# Nanobody design against a Campylobacter antibiotic biosynthesis monooxygenase

Target sequence: MIVVMNKFNIKNEFVDEFIERWKNRNSYLSSVDGFVEFHLLKASPETNYCVVSSFVKWQNFKSFENWTKSNEFKKAHANAGETAHMHFKNANLEIYEVVI

Starting nanobody, numbered sequentially: QVQLVESGGGLVQAGGSLRLSCAASGRTLSIQYYGWFRQAQGKEREFVATIFRGDGSTYYTNSVKGRFTISRDDATNTVYLQMNSLKPEDTAIYYCAALRALLPGPEMDEDWYNYWGQGTQVTVSS

Backbone model:
Amino acid sequence: MIVVMNKFNIKNEFVDEFIERWKNRNSYLSSVDGFVEFHLLKASPETNYCVVSSFVKWQNFKSFENWTKSNEFKKAHANAGETAHMHFKNANLEIYEVVI
Amino acid sequence: QVQLVESGGGLVQAGGSLRLSCAASGRTLSIQYYGWFRQAQGKEREFVATIFRGDGSTYYTNSVKGRFTISRDDATNTVYLQMNSLKPEDTAIYYCAALRALLPGPEMDEDWYNYWGQGTQVTVSS
Repeated sequence: MIVVMNKFNIKNEFVDEFIERWKNRNSYLSSVDGFVEFHLLKASPETNYCVVSSFVKWQNFKSFENWTKSNEFKKAHANAGETAHMHFKNANLEIYEVVI
Repeated sequence: QVQLVESGGGLVQAGGSLRLSCAASGRTLSIQYYGWFRQAQGKEREFVATIFRGDGSTYYTNSVKGRFTISRDDATNTVYLQMNSLKPEDTAIYYCAALRALLPGPEMDEDWYNYWGQGTQVTVSS
């Protein structure tokens, strides 16, 4: 099992709006082969930004790769660019193996 | 912890072709986009092309559309830029870059790219 975290630096004034957009999205993740669970995580704010991260557990890395190629992924990202102004630059995708 | 090494630059006559390669090594599983940027002498570095690792979708700056093709070989973890119908204004140092995040769409802003190669010189003579 693996965890993929996609960490964004969100401008502090947009954090609540960014989270609300996620609550209203249809991610289609529940229908993707190898999907296990999803959370949206929020860290304590920094001076100019707050880290907001997706947390997705996958059965394996191949399941994650297949998702990035899927129609479900494309549908979930169909409104790309609408949130570009909310970001405080840089994002960071991290991959973890579940060892216990 | 990602290393990018460009090759394939050189001198070519206008109208000619070159193929640039970028070998990626290290912790590349997190990389979601690969891009090419270029910097002509005395100018700011500019976006050329990007490719999404997931579905292989591509995006190009207008001045290279129809002449340049970005591609990627997953087995060798190598990114390519095929440059055809080269013009003197294509003369620049070409940089390979890698972006470690899933973004809402293709990213042209170099500030998002986490890793950079050393660059390879392309010179197009008239």

All structures and binding outcomes here are computational estimates, and none has been measured.

## Candidate 1

In the binder's CDR3, Ala101 rests on target Ala91, Gly105 grazes Ala80, and Leu102 packs against Phe64, Trp67, Phe73 and Leu93 while hydrogen-bonding to Asn6. What do Ala101Gly, Leu102Phe and Gly105Thr do?

Result: Predicted binding is essentially unchanged, so the starting design remains the reference. Phe102 trades target Trp67 and Asn6 for Thr68, while Gly101 and Thr105 make only faint contact. New contacts from binder Pro104 and Asp109 may offset the losses.

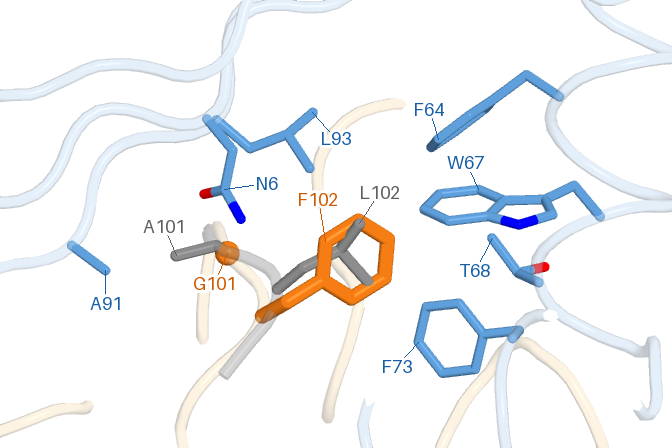
Leu102Phe and Ala101Gly near target Asn6, Phe64, Phe73 and Ala91, with old side chains gray, new ones orange and target residues blue. Each close-up shows one of several predicted models, with close polar atoms joined by dashes; some don't hold up in repeat predictions, and the text doesn't count them.

## Candidate 2

Binder Arg100 hydrogen-bonds to target Asn92 and pairs backbones with Leu93, while Gly105 skims Ala80. How do Arg100Ser and Gly105Phe fare?

Result: Computed binding goes up, and this becomes the reference. Ser100 keeps only the backbone bond, Phe105 packs against target Ala84 and His87, and binder Leu103 reaches Phe8. The ring plausibly covers surface that glycine leaves bare, though neither edit is tested alone.

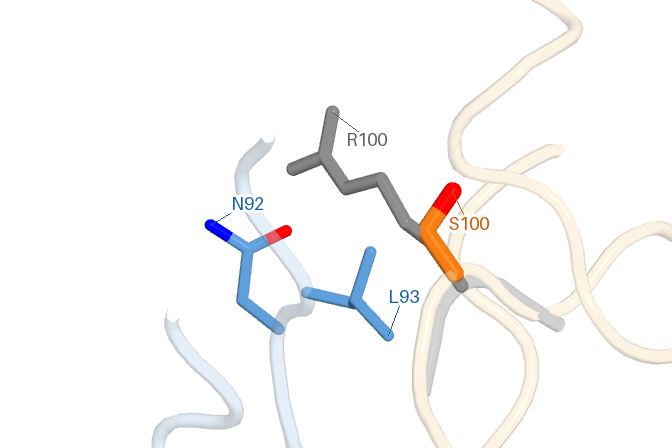
Arg100Ser beside target Asn92 and Leu93.

## Candidate 3

Gln32 in CDR1 lies against target Leu93, and Arg53 in CDR2 brushes Phe61 and Glu65. What follows from Gln32Asn and Arg53Lys?

Result: The modelled interaction gets much weaker, and the reference stays. Asn32 hardly reaches target Leu93, Lys53 has no stable partner, and binder Ser100 loses its backbone pairing. Both replacements are chemically similar but shorter, so reach may matter.

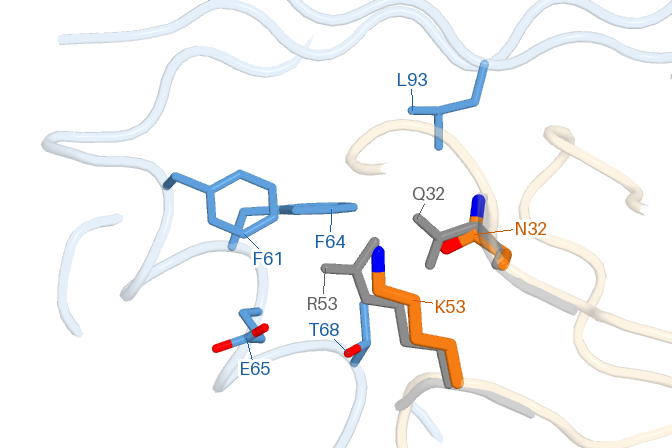
Gln32Asn and Arg53Lys near target Phe61, Glu65 and Leu93.

## Candidate 4

Binder Ser30 touches target Leu93, and Ser100 bonds to its backbone. What is the effect of Ser30Ala and Ser100Lys?

Result: Computed binding holds about level, leaving the reference in place. Ala30 still meets target Leu93, and Lys100 keeps the backbone bond while adding packing and a hydrogen bond to Asn92. The cost of immobilizing a flexible lysine may cancel those gains.

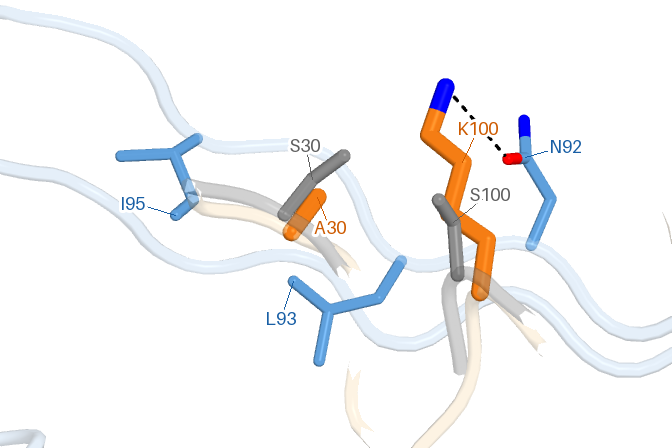
Ser100Lys and Ser30Ala beside target Asn92, Leu93 and Ile95.

## Candidate 5

Leu29 in CDR1 sits on target Phe61, Gln32 on Leu93, and Pro104 in CDR3 on Ala80. What happens with Leu29Arg, Gln32Met and Pro104Gly?

Result: Predicted binding is improved, and all three edits enter the reference. Arg29 stays on target Phe61, and Met32 packs against Phe64, an aromatic partner suited to its nonpolar chain. Gly104 makes only light contact but may let the loop settle, since binder Phe105 now reaches target Ala80. Individual contributions are unresolved.

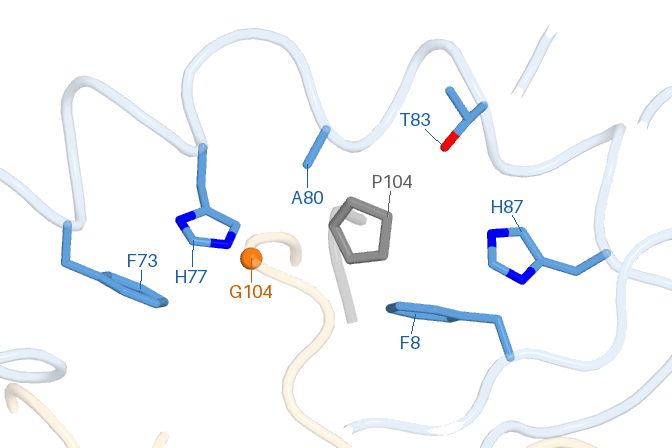
Pro104Gly near target Phe73, His77 and Ala80.

## Candidate 6

Binder Ser30 and Ser100 contact target Leu93, while Trp112 in CDR3 spreads across His87, Lys89, Asn90 and Ala91. How do Ser30Asn, Ser100Tyr and Trp112Tyr compare?

Result: Computed binding drops sharply, so the reference stands. Asn30 gains target Ile95 and a hydrogen bond to Leu93, and Tyr100 keeps the backbone pairing, but Tyr112 loses His87 and Ala91. Its smaller ring is a plausible cause, although the other edits may contribute.

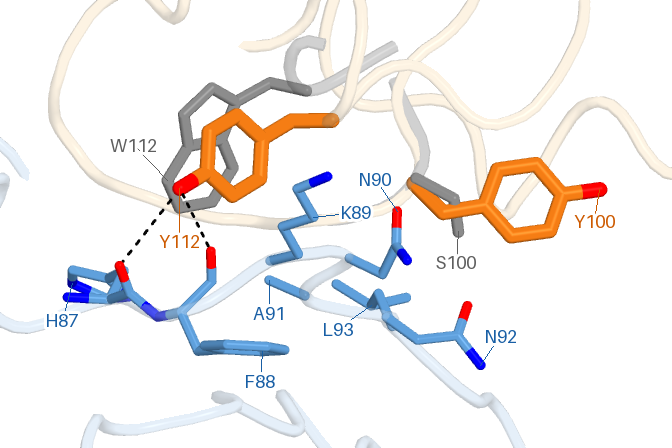
Trp112Tyr and Ser100Tyr along the target stretch from His87 to Leu93.

## Candidate 7

Binder Arg29 leans on target Phe61, and Ser100 hydrogen-bonds to the Leu93 backbone. What do Arg29Leu and Ser100Gly change?

Result: The modelled interaction is about as strong as before, and the reference is kept. Leu29 still covers target Phe61, and Gly100 preserves the backbone pairing. This suggests that neither the charge at 29 nor the hydroxyl at 100 is essential.

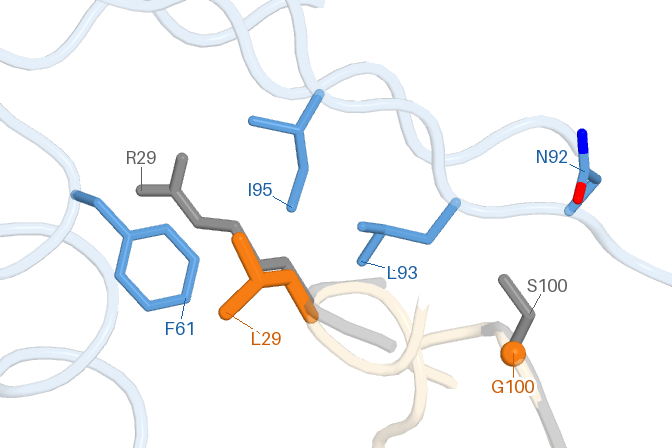
Ser100Gly and Arg29Leu with target Phe61, Asn92 and Leu93.

## Candidate 8

Binder Ser30 meets target Leu93, while Gly104 lightly touches Phe73, His77 and Ala80. What comes of Ser30His and Gly104Pro?

Result: Predicted binding is reduced, and neither edit is kept. His30 adds target Ile95, and Pro104 packs on Ala80 and bonds to the Gly81 backbone. However, binder Phe105 loses Ala80 and Leu102 loses Thr68, so rigid proline may shift its neighbours unfavorably.

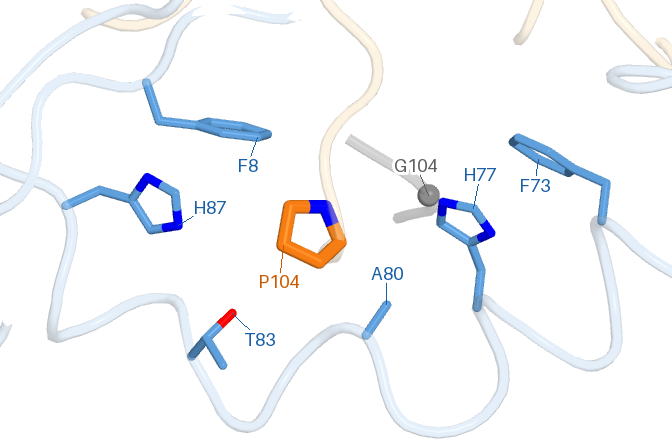
Gly104Pro near target Phe73, His77 and Ala80.

## Candidate 9

Gly54 in CDR2 skims target Thr68 and Lys69, Leu102 contacts Asn6, Phe64, Thr68 and Phe73, and Trp112 covers His87 and Lys89 through Ala91. How do Gly54Gln, Leu102Ser and Trp112Asn fare?

Result: Computed binding falls steeply, and the reference stays. The binder has no reliable placement, so new contacts cannot be read. Replacing two large hydrophobic side chains with small polar ones probably removes much of the buried surface.

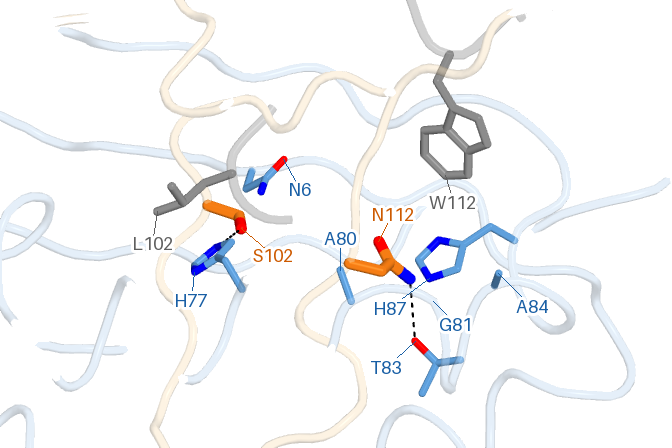
Leu102Ser and Trp112Asn, drawn with target Asn6, His77, Ala80 and His87.

## Candidate 10

Binder Arg29 contacts target Phe61, Ser30 contacts Leu93, and Gly104 grazes Phe73, His77 and Ala80. What results from Arg29Leu, Ser30Asn and Gly104Pro?

Result: The modelled interaction gets weaker, so the reference holds. Leu29 keeps target Phe61, Asn30 bonds to Leu93 and reaches Ile95, and Pro104 rests on Ala80. As in candidate 8, binder Leu102 loses target Thr68, making the shared proline a suspect.

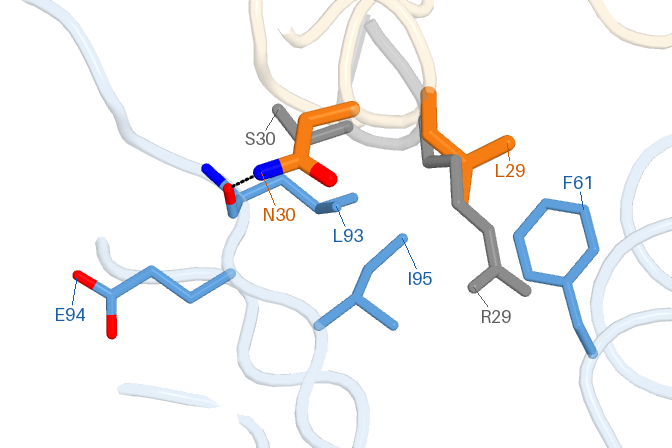
Ser30Asn and Arg29Leu beside target Phe61, Leu93 and Ile95.

## Candidate 11

Binder Gly54 lies near target Thr68 and Lys69, and Trp112 spans His87, Lys89, Asn90 and Ala91. What do Gly54Tyr and Trp112Asn do?

Result: Predicted binding is greatly reduced, and both edits are dropped. No dependable complex emerges, even with binder Leu102 retained. Losing the broad indole ring, crowding position 54, or both could be responsible.

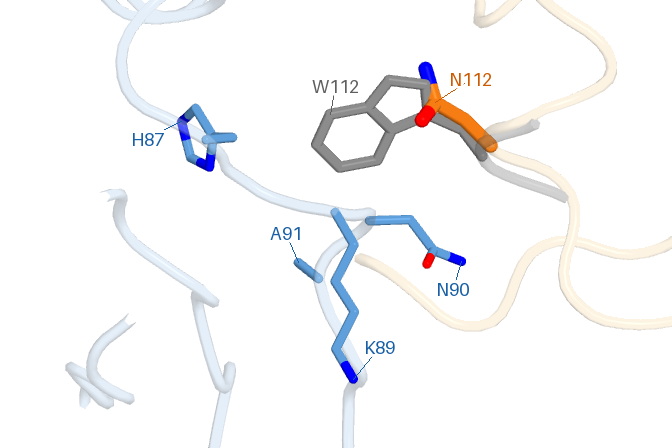
Trp112Asn with target His87, Lys89, Asn90 and Ala91.

## Candidate 12

Binder Arg29 rests on target Phe61, and Phe105 lies across Ala80, Gly81 and Ala84. What is the effect of Arg29Leu and Phe105Thr?

Result: Computed binding goes down, and the reference is retained. Leu29 keeps its contact, but Thr105 finds no lasting partner. Because Arg29Leu is tolerated in candidate 7, the lost ring is the likelier cause: small helix residues leave a shallow surface that threonine apparently cannot cover.

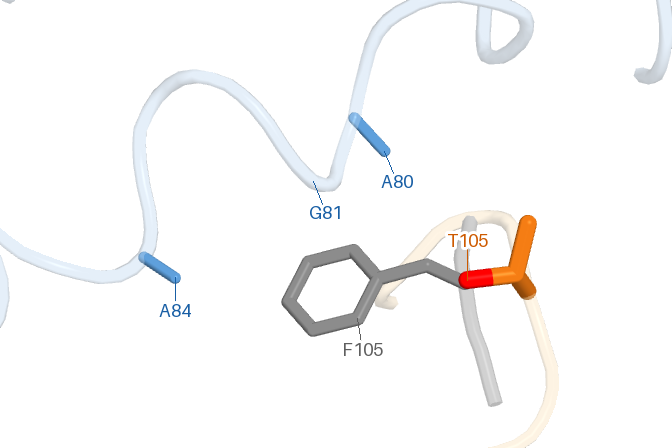
Phe105Thr beside target Ala80, Gly81 and Ala84.

## Candidate 13

Binder Gly54 brushes target Thr68 and Lys69, while Phe105 covers Ala80, Gly81 and Ala84. What happens with Gly54Val and Phe105Leu?

Result: The modelled interaction weakens greatly, so the reference stands. Val54 packs against target Glu65 and Lys69, but binder Asp55 loses its packing on Lys74, and Leu105 only skims Gly81. Hydrophobicity alone seems insufficient at 105, and valine may also disturb CDR2.

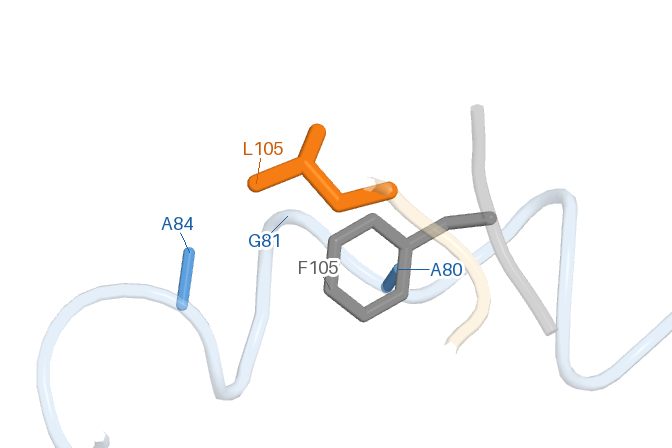
Phe105Leu beside target Ala80, Gly81 and Ala84.

## Candidate 14

Binder Ser30 touches target Leu93, whereas Glu107 in CDR3 has no regular target partner. How do Ser30Ile and Glu107Pro compare?

Result: The modelled interaction gets stronger, making this the reference. Ile30 packs against target Leu93 and Ile95, a natural match of nonpolar side chains. Binder Phe52 gains Thr68, Leu102 regains Leu93, and Asn114 bonds to the Ala91 backbone. Pro107 makes no steady contact but may stiffen the loop, so either edit could contribute.

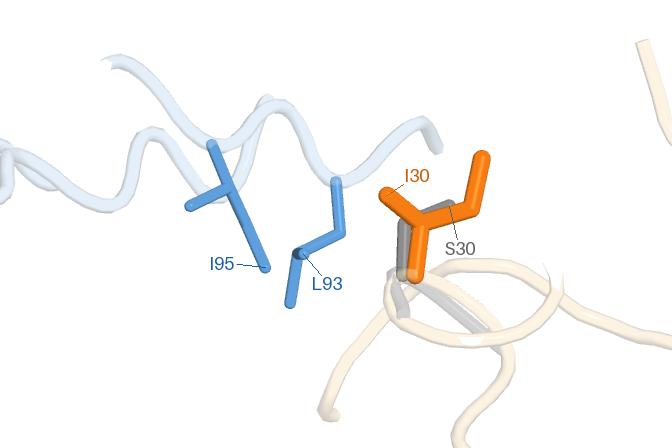
Ser30Ile beside target Leu93 and Ile95.

## Candidate 15

Binder Gly54 grazes target Thr68 and Lys69, Asp55 forms a salt bridge with Lys74, and Leu102 contacts Asn6, Phe64, Trp67, Thr68, Phe73 and Leu93. What follows from Gly54Tyr, Asp55Ala and Leu102Met?

Result: Predicted binding is sharply reduced, and the reference stays. Met102 keeps most of leucine's contacts, and Tyr54 packs against target Glu65, Thr68 and Lys69. Yet the Lys74 salt bridge disappears, as does that between binder Arg53 and target Glu65, pointing toward CDR2 as the problem.

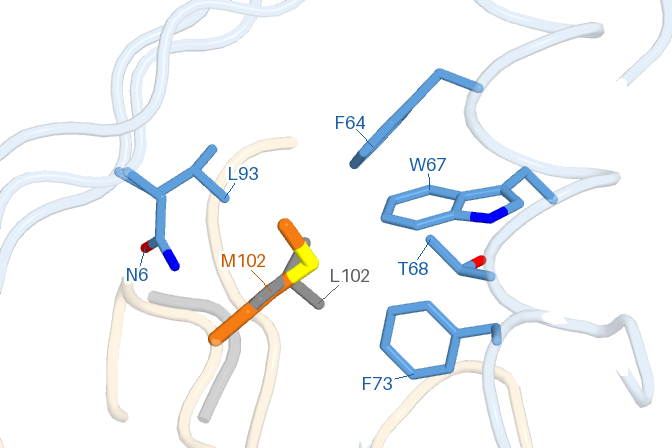
Leu102Met among target Asn6, Phe64, Trp67, Thr68, Phe73 and Leu93.

## Candidate 16

Binder Phe105 sits on target Ala80, Gly81 and Ala84, while Asp111 and Tyr113 just reach Asn90. What do Phe105Asn, Asp111Pro and Tyr113Phe change?

Result: Computed binding goes far down, and none is kept. Pro111 and Phe113 still graze target Asn90, but Asn105 scarcely meets the helix, and binder Ile30, Leu102 and Asn114 also lose contacts. The missing ring probably matters, and proline may distort CDR3.

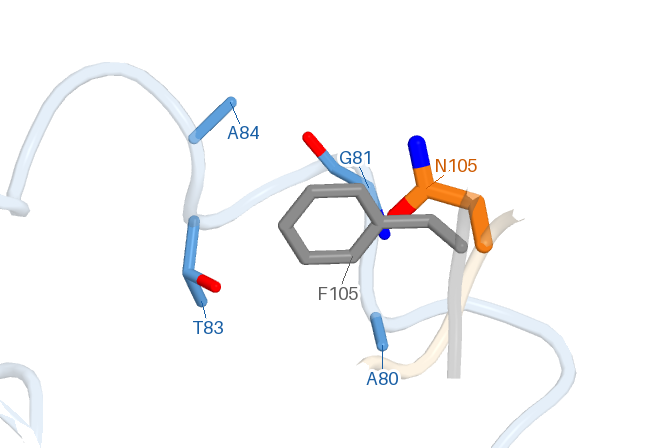
Phe105Asn near target Ala80, Gly81, Thr83 and Ala84.

## Candidate 17

Binder Met32 packs against target Phe64 and Leu93, Gly54 skims Thr68 and Lys69, and Tyr113 brushes Asn90. How do Met32Tyr, Gly54Asp and Tyr113Phe fare?

Result: The modelled interaction is much weaker, so the reference holds. Tyr32 keeps methionine's partners, Asp54 hydrogen-bonds to target Thr68, and Phe113 loses steady contact. Binder Phe52 loses Thr68, Leu102 loses Trp67, and the Arg53 salt bridge breaks. A side chain at 54 may again displace CDR2, though it is never tested alone.

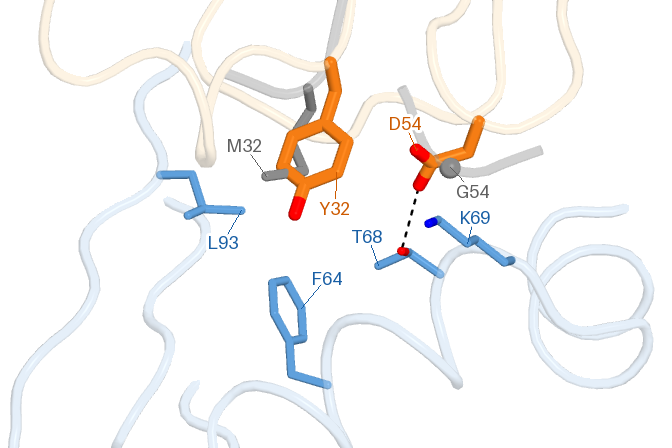
Met32Tyr and Gly54Asp with target Phe64, Thr68, Lys69 and Leu93.

## Candidate 18

Binder Arg29 meets target Phe61, Tyr113 grazes Asn90, and Asn114 hydrogen-bonds to the Ala91 backbone. What comes of Arg29Leu, Tyr113Gln and Asn114Ser?

Result: Predicted binding is greatly reduced, and the reference remains. No trustworthy binding arrangement is found. The modest contacts at stake do not explain so large a loss, but residues 113 and 114 may support the shape of CDR3.

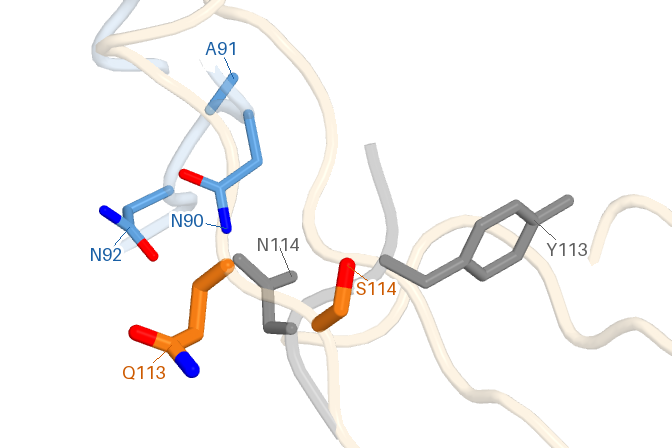
Tyr113Gln and Asn114Ser near target Asn90, Ala91 and Asn92, with the variant overlaid on the reference's pose.

## The best design

Candidate 14 is best overall, with a confidently modelled interface and predicted binding far above the start. It carries Leu29Arg, Ser30Ile, Gln32Met, Arg100Ser, Pro104Gly, Gly105Phe and Glu107Pro.

Final sequence: QVQLVESGGGLVQAGGSLRLSCAASGRTRIIMYYGWFRQAQGKEREFVATIFRGDGSTYYTNSVKGRFTISRDDATNTVYLQMNSLKPEDTAIYYCAALSALLGFPPMDEDWYNYWGQGTQVTVSS

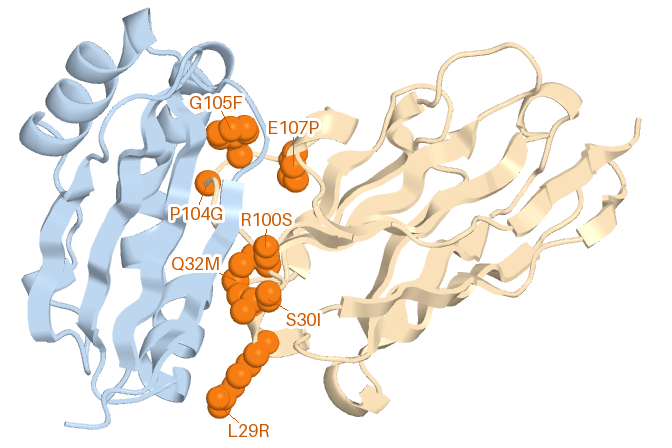
The final complex, with the target pale blue, the binder pale orange and side chains that differ from the start as orange spheres.

## What this target wants

The predictions favor a hydrophobic core of contacts: binder Leu102 among target Phe64, Trp67, Phe73 and Leu93, with nonpolar Met32 and Ile30 extending the packing to Ile95. They also favor broad aromatic rings, with Phe105 over the target's Ala80 to Ala84 helix surface and Trp112 against His87 and Asn90.

Binder position 100 pairs backbones with target Leu93 and tolerates serine, glycine or lysine, while position 29 accepts arginine or leucine against Phe61. In CDR2, the models favor keeping Phe52 on target Thr68 and Phe73, with Arg53 and Asp55 opposite Glu65 and Lys74.

Predicted binding falls in candidates that shrink Phe105 or Trp112, replace Gly54, restore Pro104, or alter Tyr113 or Asn114. These edits always come with others, so each warning is an inference. Across the series, the predictions favor preserving these contacts and the loop shapes behind them over adding a new contact at their expense.